# Nanobody side chains at a mixed polar and hydrophobic site on glutaredoxin

This site on glutaredoxin from Methanoplanus mixes hydrophobic side chains with glutamates, an arginine and exposed loop backbone. A binder has to cover the nonpolar surface while compensating any polar groups that it takes out of water. All structures and binding outcomes here came from computation, and none was measured.

Target sequence: MGENLNIVVYTLEICPNCEILKTFIKANGFEYSELDLSDPVNMTELRLNNVFVREAPVLQVGDTFLTSSEIFKEGSVNADTVLPLIKGD

Starting nanobody, 122 residues: QVQLQESGGGLVQAGGSLRLSCAASGNIPDNYIEGWYRQAPGKEREFVASIDSDGTTYYADSVKGRFTISRDNAKNTVYLQMNSLKPEDTAVYYCAVRVIYDDDEINSKSYWGQGTQVTVSS

Numbering runs sequentially along each chain and follows no antibody scheme. Every swap was made in the binder, and each trial was compared with the parent sequence, the best design up to that point.

## Trial 1: Y to R at position 58

Y58, in CDR2, lay against target helix residues P16, E19 and I20. The swap was predicted to be helpful, and R58 entered the parent sequence. Arginine kept the P16 and I20 contacts, left E19 and hydrogen-bonded to target N17. Its long stem and polar tip may suit this mixed surface, although contacts also shifted elsewhere, with binder F47 and S50 meeting target P16.

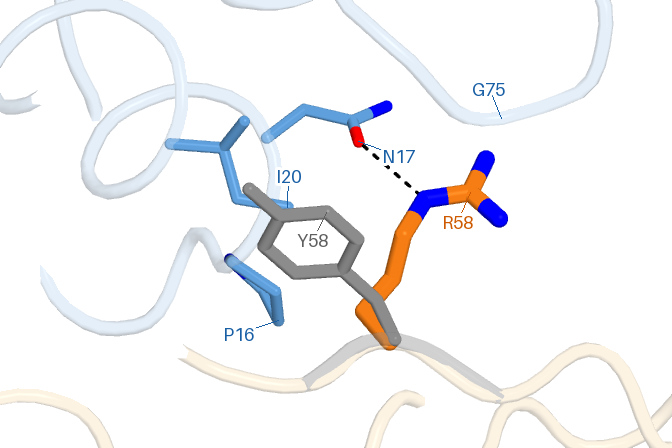
Y to R at position 58 near target P16, N17 and I20, with the old binder overlaid on the new pose, the old side chain gray, the new orange and the target residues blue. Dashes in these pictures mark polar contacts in a single prediction; the text follows the consensus of the predictions, so the two can differ.

## Trial 2: E to N at position 105

E105, in CDR3, touched target E55 and hydrogen-bonded to the backbone of target A56. Predicted affinity was lower with asparagine. N105 retained the E55 contact but seemed too short to reach A56, and the salt bridge from binder D104 to target R54 also disappeared.

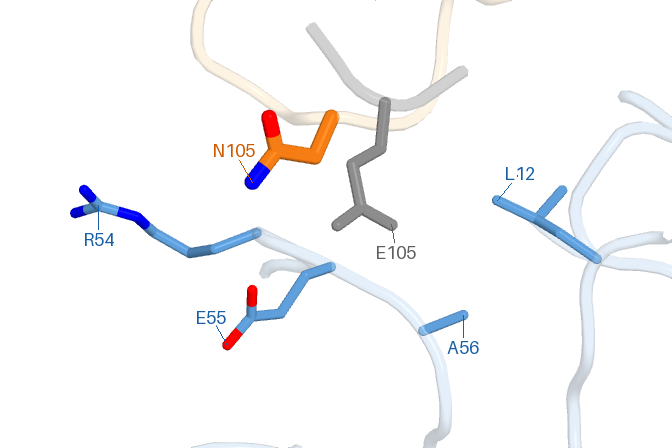
E to N at position 105, with target L12, R54, E55 and A56.

## Trial 3: S to L at position 50, D to L at position 104

S50, in CDR2, touched target P16, while D104, in CDR3, formed a salt bridge with target R54. The calculation strongly disfavored the pair. Both leucines touched the same partners, but the salt bridge was gone, as was the bond from binder R58 to target N17. Either lost charge pairing or crowding near P16 could have been responsible.

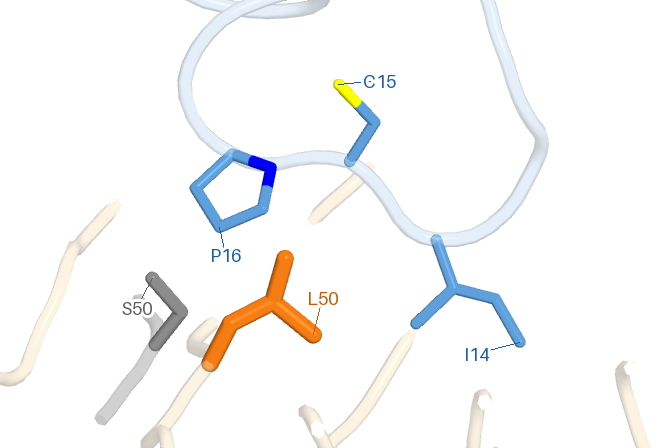
S to L at position 50, with target I14, C15 and P16.

## Trial 4: I to F at position 106

I106, in CDR3, rested against target L37, S38 and R54. Phenylalanine underperformed in silico. It left S38 but added target L12, M43 and E55. The wider contact did not explain the loss, though a rigid ring may fit less comfortably here than a branched aliphatic group.

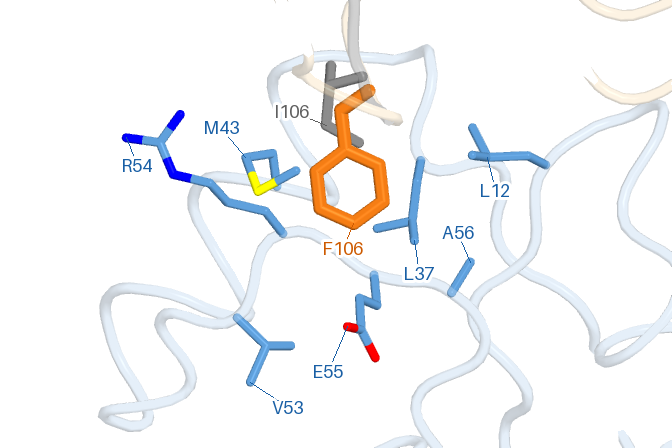
I to F at position 106, with target L12, L37, M43, R54 and E55.

## Trial 5: T to N at position 56, S to N at position 110

T56, in CDR2, had no lasting target contact, while S110, in CDR3, hydrogen-bonded to target E13 and touched target I14. Predicted affinity was essentially unchanged, and neither swap was kept. N56 stayed off the target and N110 reproduced the serine's contacts, which probably explains the tie.

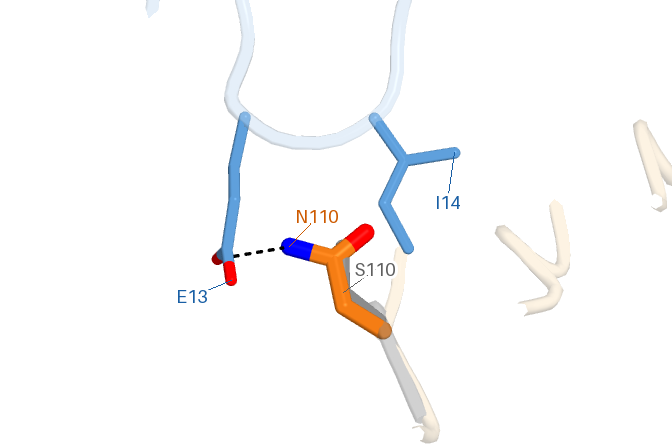
S to N at position 110, beside target E13 and I14.

## Trial 6: R to K at position 98, E to M at position 105

R98, in CDR3, touched target L12 and I14 and bonded to the I14 backbone. E105 touched target E55 and bonded to the A56 backbone. Together the swaps were computed to be favorable, and both were carried forward.

K98 stayed against target I14 and bonded to the E13 backbone. M105 lay against target L12, C15 and E55, with a main-chain hydrogen bond to R54. Covering this partly nonpolar patch may have outweighed losing the A56 bond and binder D104's salt bridge, but this trial could not separate the swaps.

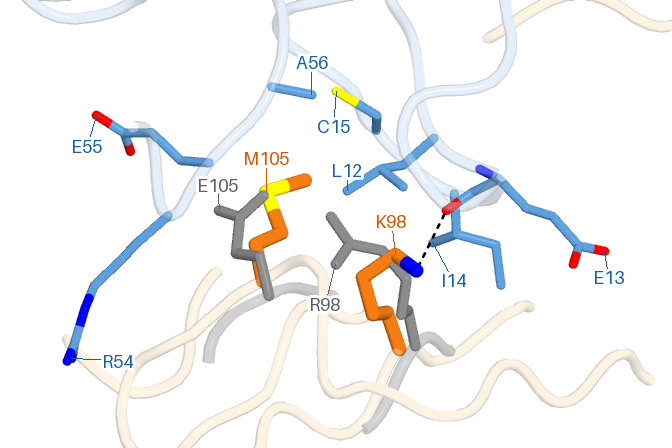
R to K at position 98 and E to M at position 105, with target L12 to C15 and R54 to A56.

## Trial 7: Y to W at position 59, S to N at position 110

Y59, in CDR2, made no persistent contact, and S110 now touched target E13 and I14 without a hydrogen bond. The variant outperformed the parent sequence in silico and replaced it. W59 only grazed target I20, while N110 kept the serine's contacts and hydrogen-bonded to E13. That bond was a plausible contributor, but N110 had been part of a neutral pair in trial 5, and neither swap was tested alone.

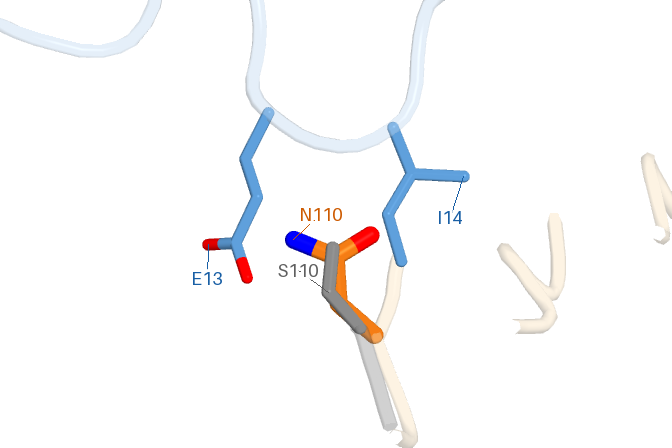
S to N at position 110, with target E13 and I14.

## Trial 8: D to E at positions 103 and 104

In CDR3, D103 brushed target R54 and D104 leaned against it. Lengthening both was predicted to be harmful. E103 remained peripheral and E104 formed a salt bridge with R54, but binder I106 lost contact with that arginine. The ion pair may not have repaid the disturbed packing.

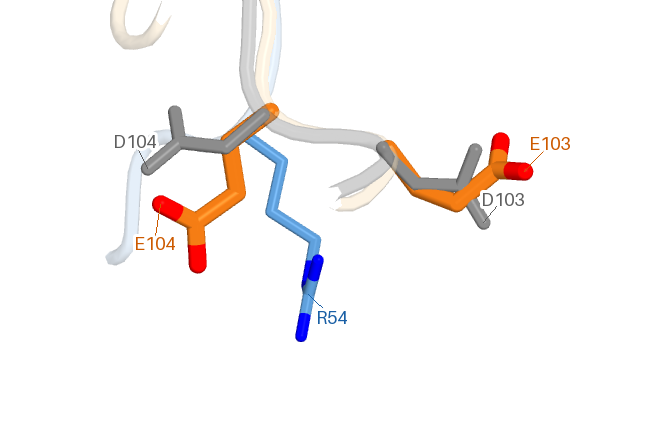
D to E at positions 103 and 104, beside target R54.

## Trial 9: R to K at position 58, D to Y at position 102

R58 lay across target P16, N17 and I20, hydrogen-bonding to N17. D102, in CDR3, bonded through its backbone to target R54. The swaps were predicted to be harmless but brought no gain and were not kept. K58 covered the same residues without the N17 bond, and Y102 preserved the backbone bond. This suggested that a long side chain at 58 mattered more than its hydrogen bond.

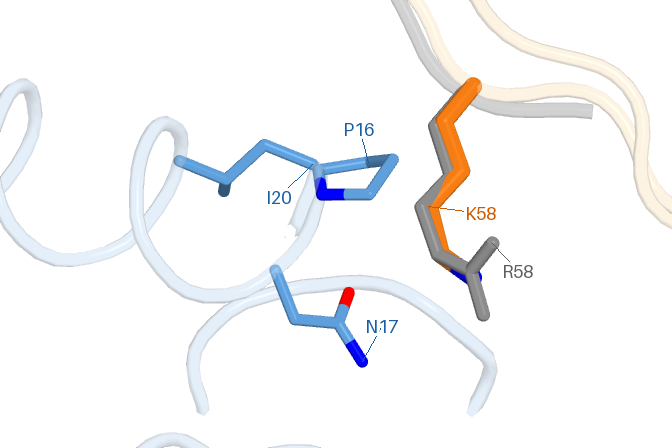
R to K at position 58, with target P16, N17 and I20.

## Trial 10: M to S at position 105

M105 contacted target L12, C15 and E55. With serine, predicted affinity was much lower. The main-chain bond to target R54 and the E55 contact survived, but L12 and C15 were out of reach. This single swap pointed to methionine's nonpolar length as an important part of the interface.

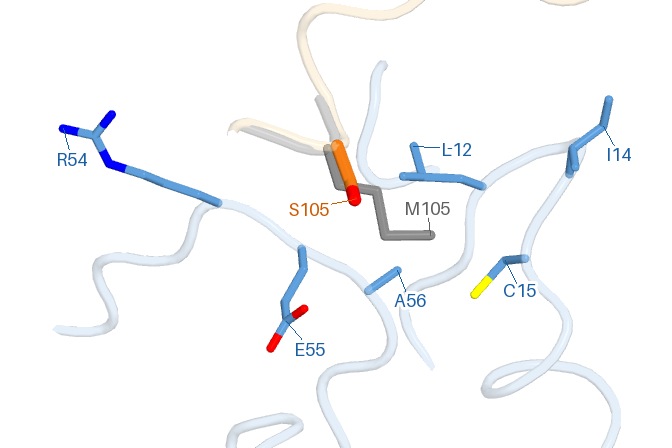
M to S at position 105, with target L12, C15, R54 and E55.

## Trial 11: K to R at position 98

K98 touched target I14 and bonded to the E13 backbone. The reversion was disfavored by the calculation. Arginine regained target L12 and moved the bond to the I14 backbone, while binder I106 and N110 lost packing against target R54 and E13, respectively. Lysine therefore had its own advantage in this background, perhaps because its smaller tip accommodated its neighbors.

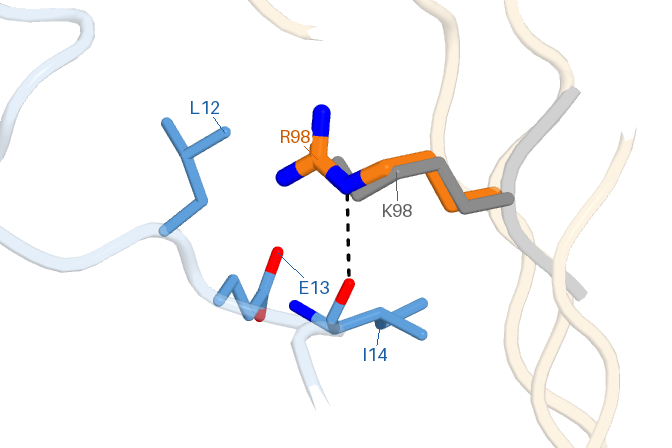
K to R at position 98, with target L12, E13 and I14.

## Trial 12: R to S at position 58, N to L at position 110

R58 covered target P16, N17 and I20, and N110 hydrogen-bonded to target E13. This pair was computed to be highly unfavorable. S58 scarcely reached the helix. L110 still touched target E13 and I14, but its side chain could not hydrogen-bond, and binder W112 also lost its bond to E13. Reduced helix coverage and a carboxylate deprived of partners were both plausible costs.

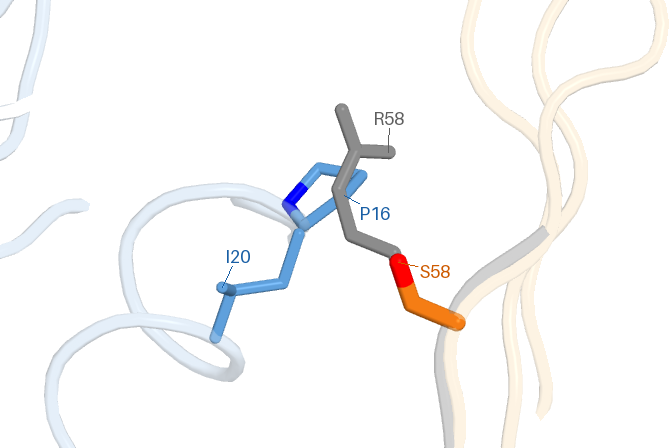
R to S at position 58 near target P16 and I20, with the old binder overlaid on the new pose.

## Trial 13: I to R at position 33, N to H at position 110

I33, in CDR1, touched target P16, while N110 engaged target E13 and I14. The variant underperformed severely in silico, and no reliable bound arrangement emerged. A large charged residue beside P16 or a ring beside E13 might have been disruptive, but there were no dependable contacts to judge by.

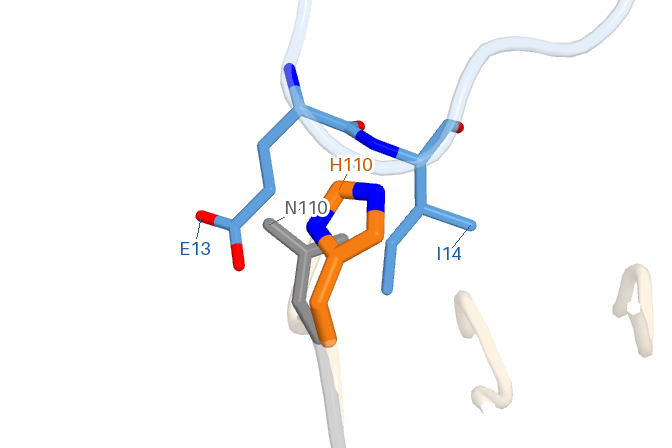
N to H at position 110 near target E13 and I14, with the variant overlaid on the earlier pose.

## Trial 14: I to L at position 33, S to T at position 50

I33 and S50 both rested on target P16. The swaps were predicted to be harmful. Both replacements still touched P16, and binder Y37 gained contacts with target I14 and C15, while binder R58 lost packing against target N17. These changes offered no clear explanation, although the fit around the proline may be sensitive to shape.

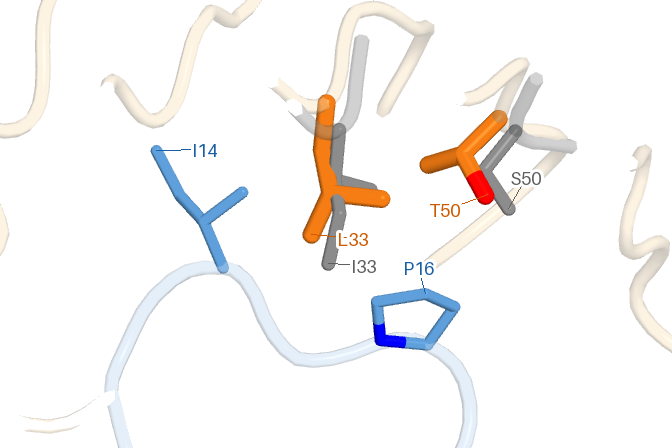
I to L at position 33 and S to T at position 50, with target I14 and P16.

## Trial 15: K to N at position 98, N to R at position 110

K98 bonded to the backbone of target E13, and N110 to its side chain. Predicted affinity was far lower after the swaps. N98 bonded to the target I14 backbone and R110 to the E13 backbone, with no salt bridge to the glutamate. Altered reach may have spoiled the hydrogen-bond arrangement, though neither swap could be blamed alone.

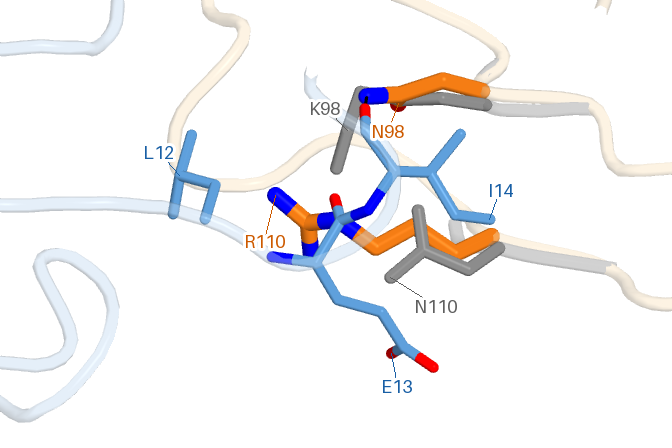
K to N at position 98 and N to R at position 110, with target L12, E13 and I14.

## Trial 16: K to P at position 98

K98 engaged the target loop at E13 and I14. Proline was strongly disfavored by the calculation, and the binder could not be placed with confidence. Proline cannot donate a hydrogen bond and restricts the backbone, so it may have both removed an anchor and distorted CDR3.

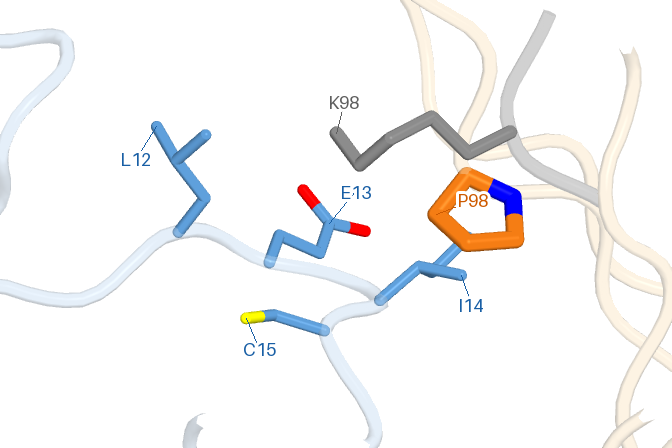
K to P at position 98 near target L12 to C15, with the variant overlaid on the earlier pose.

## Trial 17: I to Y at position 106

I106 sat among target L37, S38, M43 and R54. Tyrosine was computed to be very unfavorable. It touched only target L12 and M43. Binder D102 and D104 lost their contacts with R54, and binder M105 left target C15. As with phenylalanine, the ring seemed a poor fit, here apparently displacing the surrounding loop.

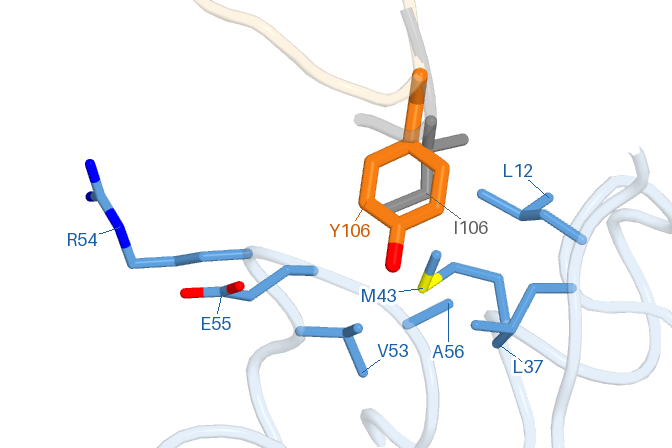
I to Y at position 106, with target L12, L37, M43 and R54.

## Trial 18: I to L at position 33, M to K at position 105

I33 touched target P16, and M105 covered target L12, C15 and E55. The combination was predicted to be very harmful. L33 stayed on P16, while K105 formed a salt bridge with E55 but left L12 and C15. The resemblance to serine at 105 suggested that charge pairing could not replace nonpolar contact, though L33 may have contributed.

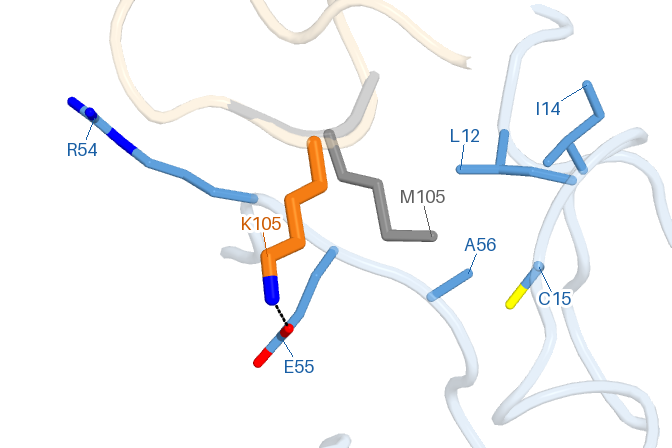
M to K at position 105, with target L12, C15, R54 and E55.

## Trial 19: I to V at position 106

I106 contacted target L37, S38, M43 and R54. Valine performed about equally in silico, and isoleucine was retained. V106 kept only L37 and S38, suggesting that a compact branched side chain against those residues was sufficient.

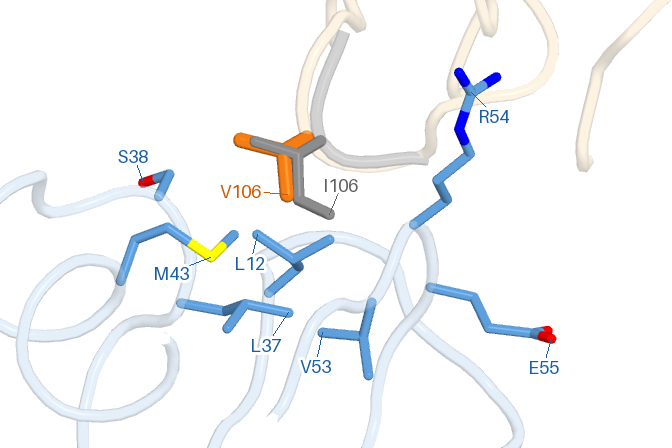
I to V at position 106, with target L37, S38, M43 and R54.

## The resulting design and the target's preferences

The best design came from trial 7, and its predicted affinity was far higher than that of the start. It carried R58, W59, K98, M105 and N110, and its interface was modelled with confidence.

Final sequence: QVQLQESGGGLVQAGGSLRLSCAASGNIPDNYIEGWYRQAPGKEREFVASIDSDGTTRWADSVKGRFTISRDNAKNTVYLQMNSLKPEDTAVYYCAVKVIYDDDMINSKNYWGQGTQVTVSS

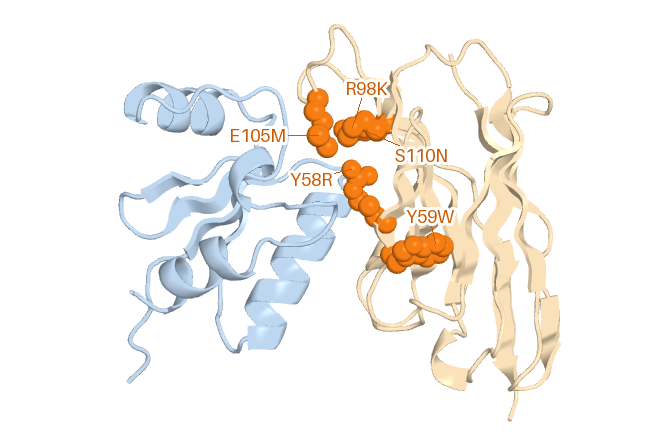
The whole final complex, with the target pale blue, the binder pale orange and side chains that differ from the start as orange spheres.

The predictions favored an interface carried largely by CDR3. They preferred flexible, nonpolar methionine at binder position 105, reaching target L12 and C15, and isoleucine or valine at 106, against target L37 and S38. Around target E13 they favored well-placed hydrogen-bond donors, with binder K98 meeting its backbone and binder N110 and W112 its side chain. On the target helix they favored a long basic residue at binder position 58, with binder I33 and S50 left in place beside target P16. The contribution of binder W59 remained unresolved.

The calculations disfavored aromatic rings at 106, short polar residues at 105, and proline or a return to arginine at 98. Evidence from paired swaps also argued, less specifically, against lysine at 105, larger residues at 50, leucine, histidine or arginine at 110, and replacing binder I33 or D104. New salt bridges brought no predicted gain in variants that also lost existing packing.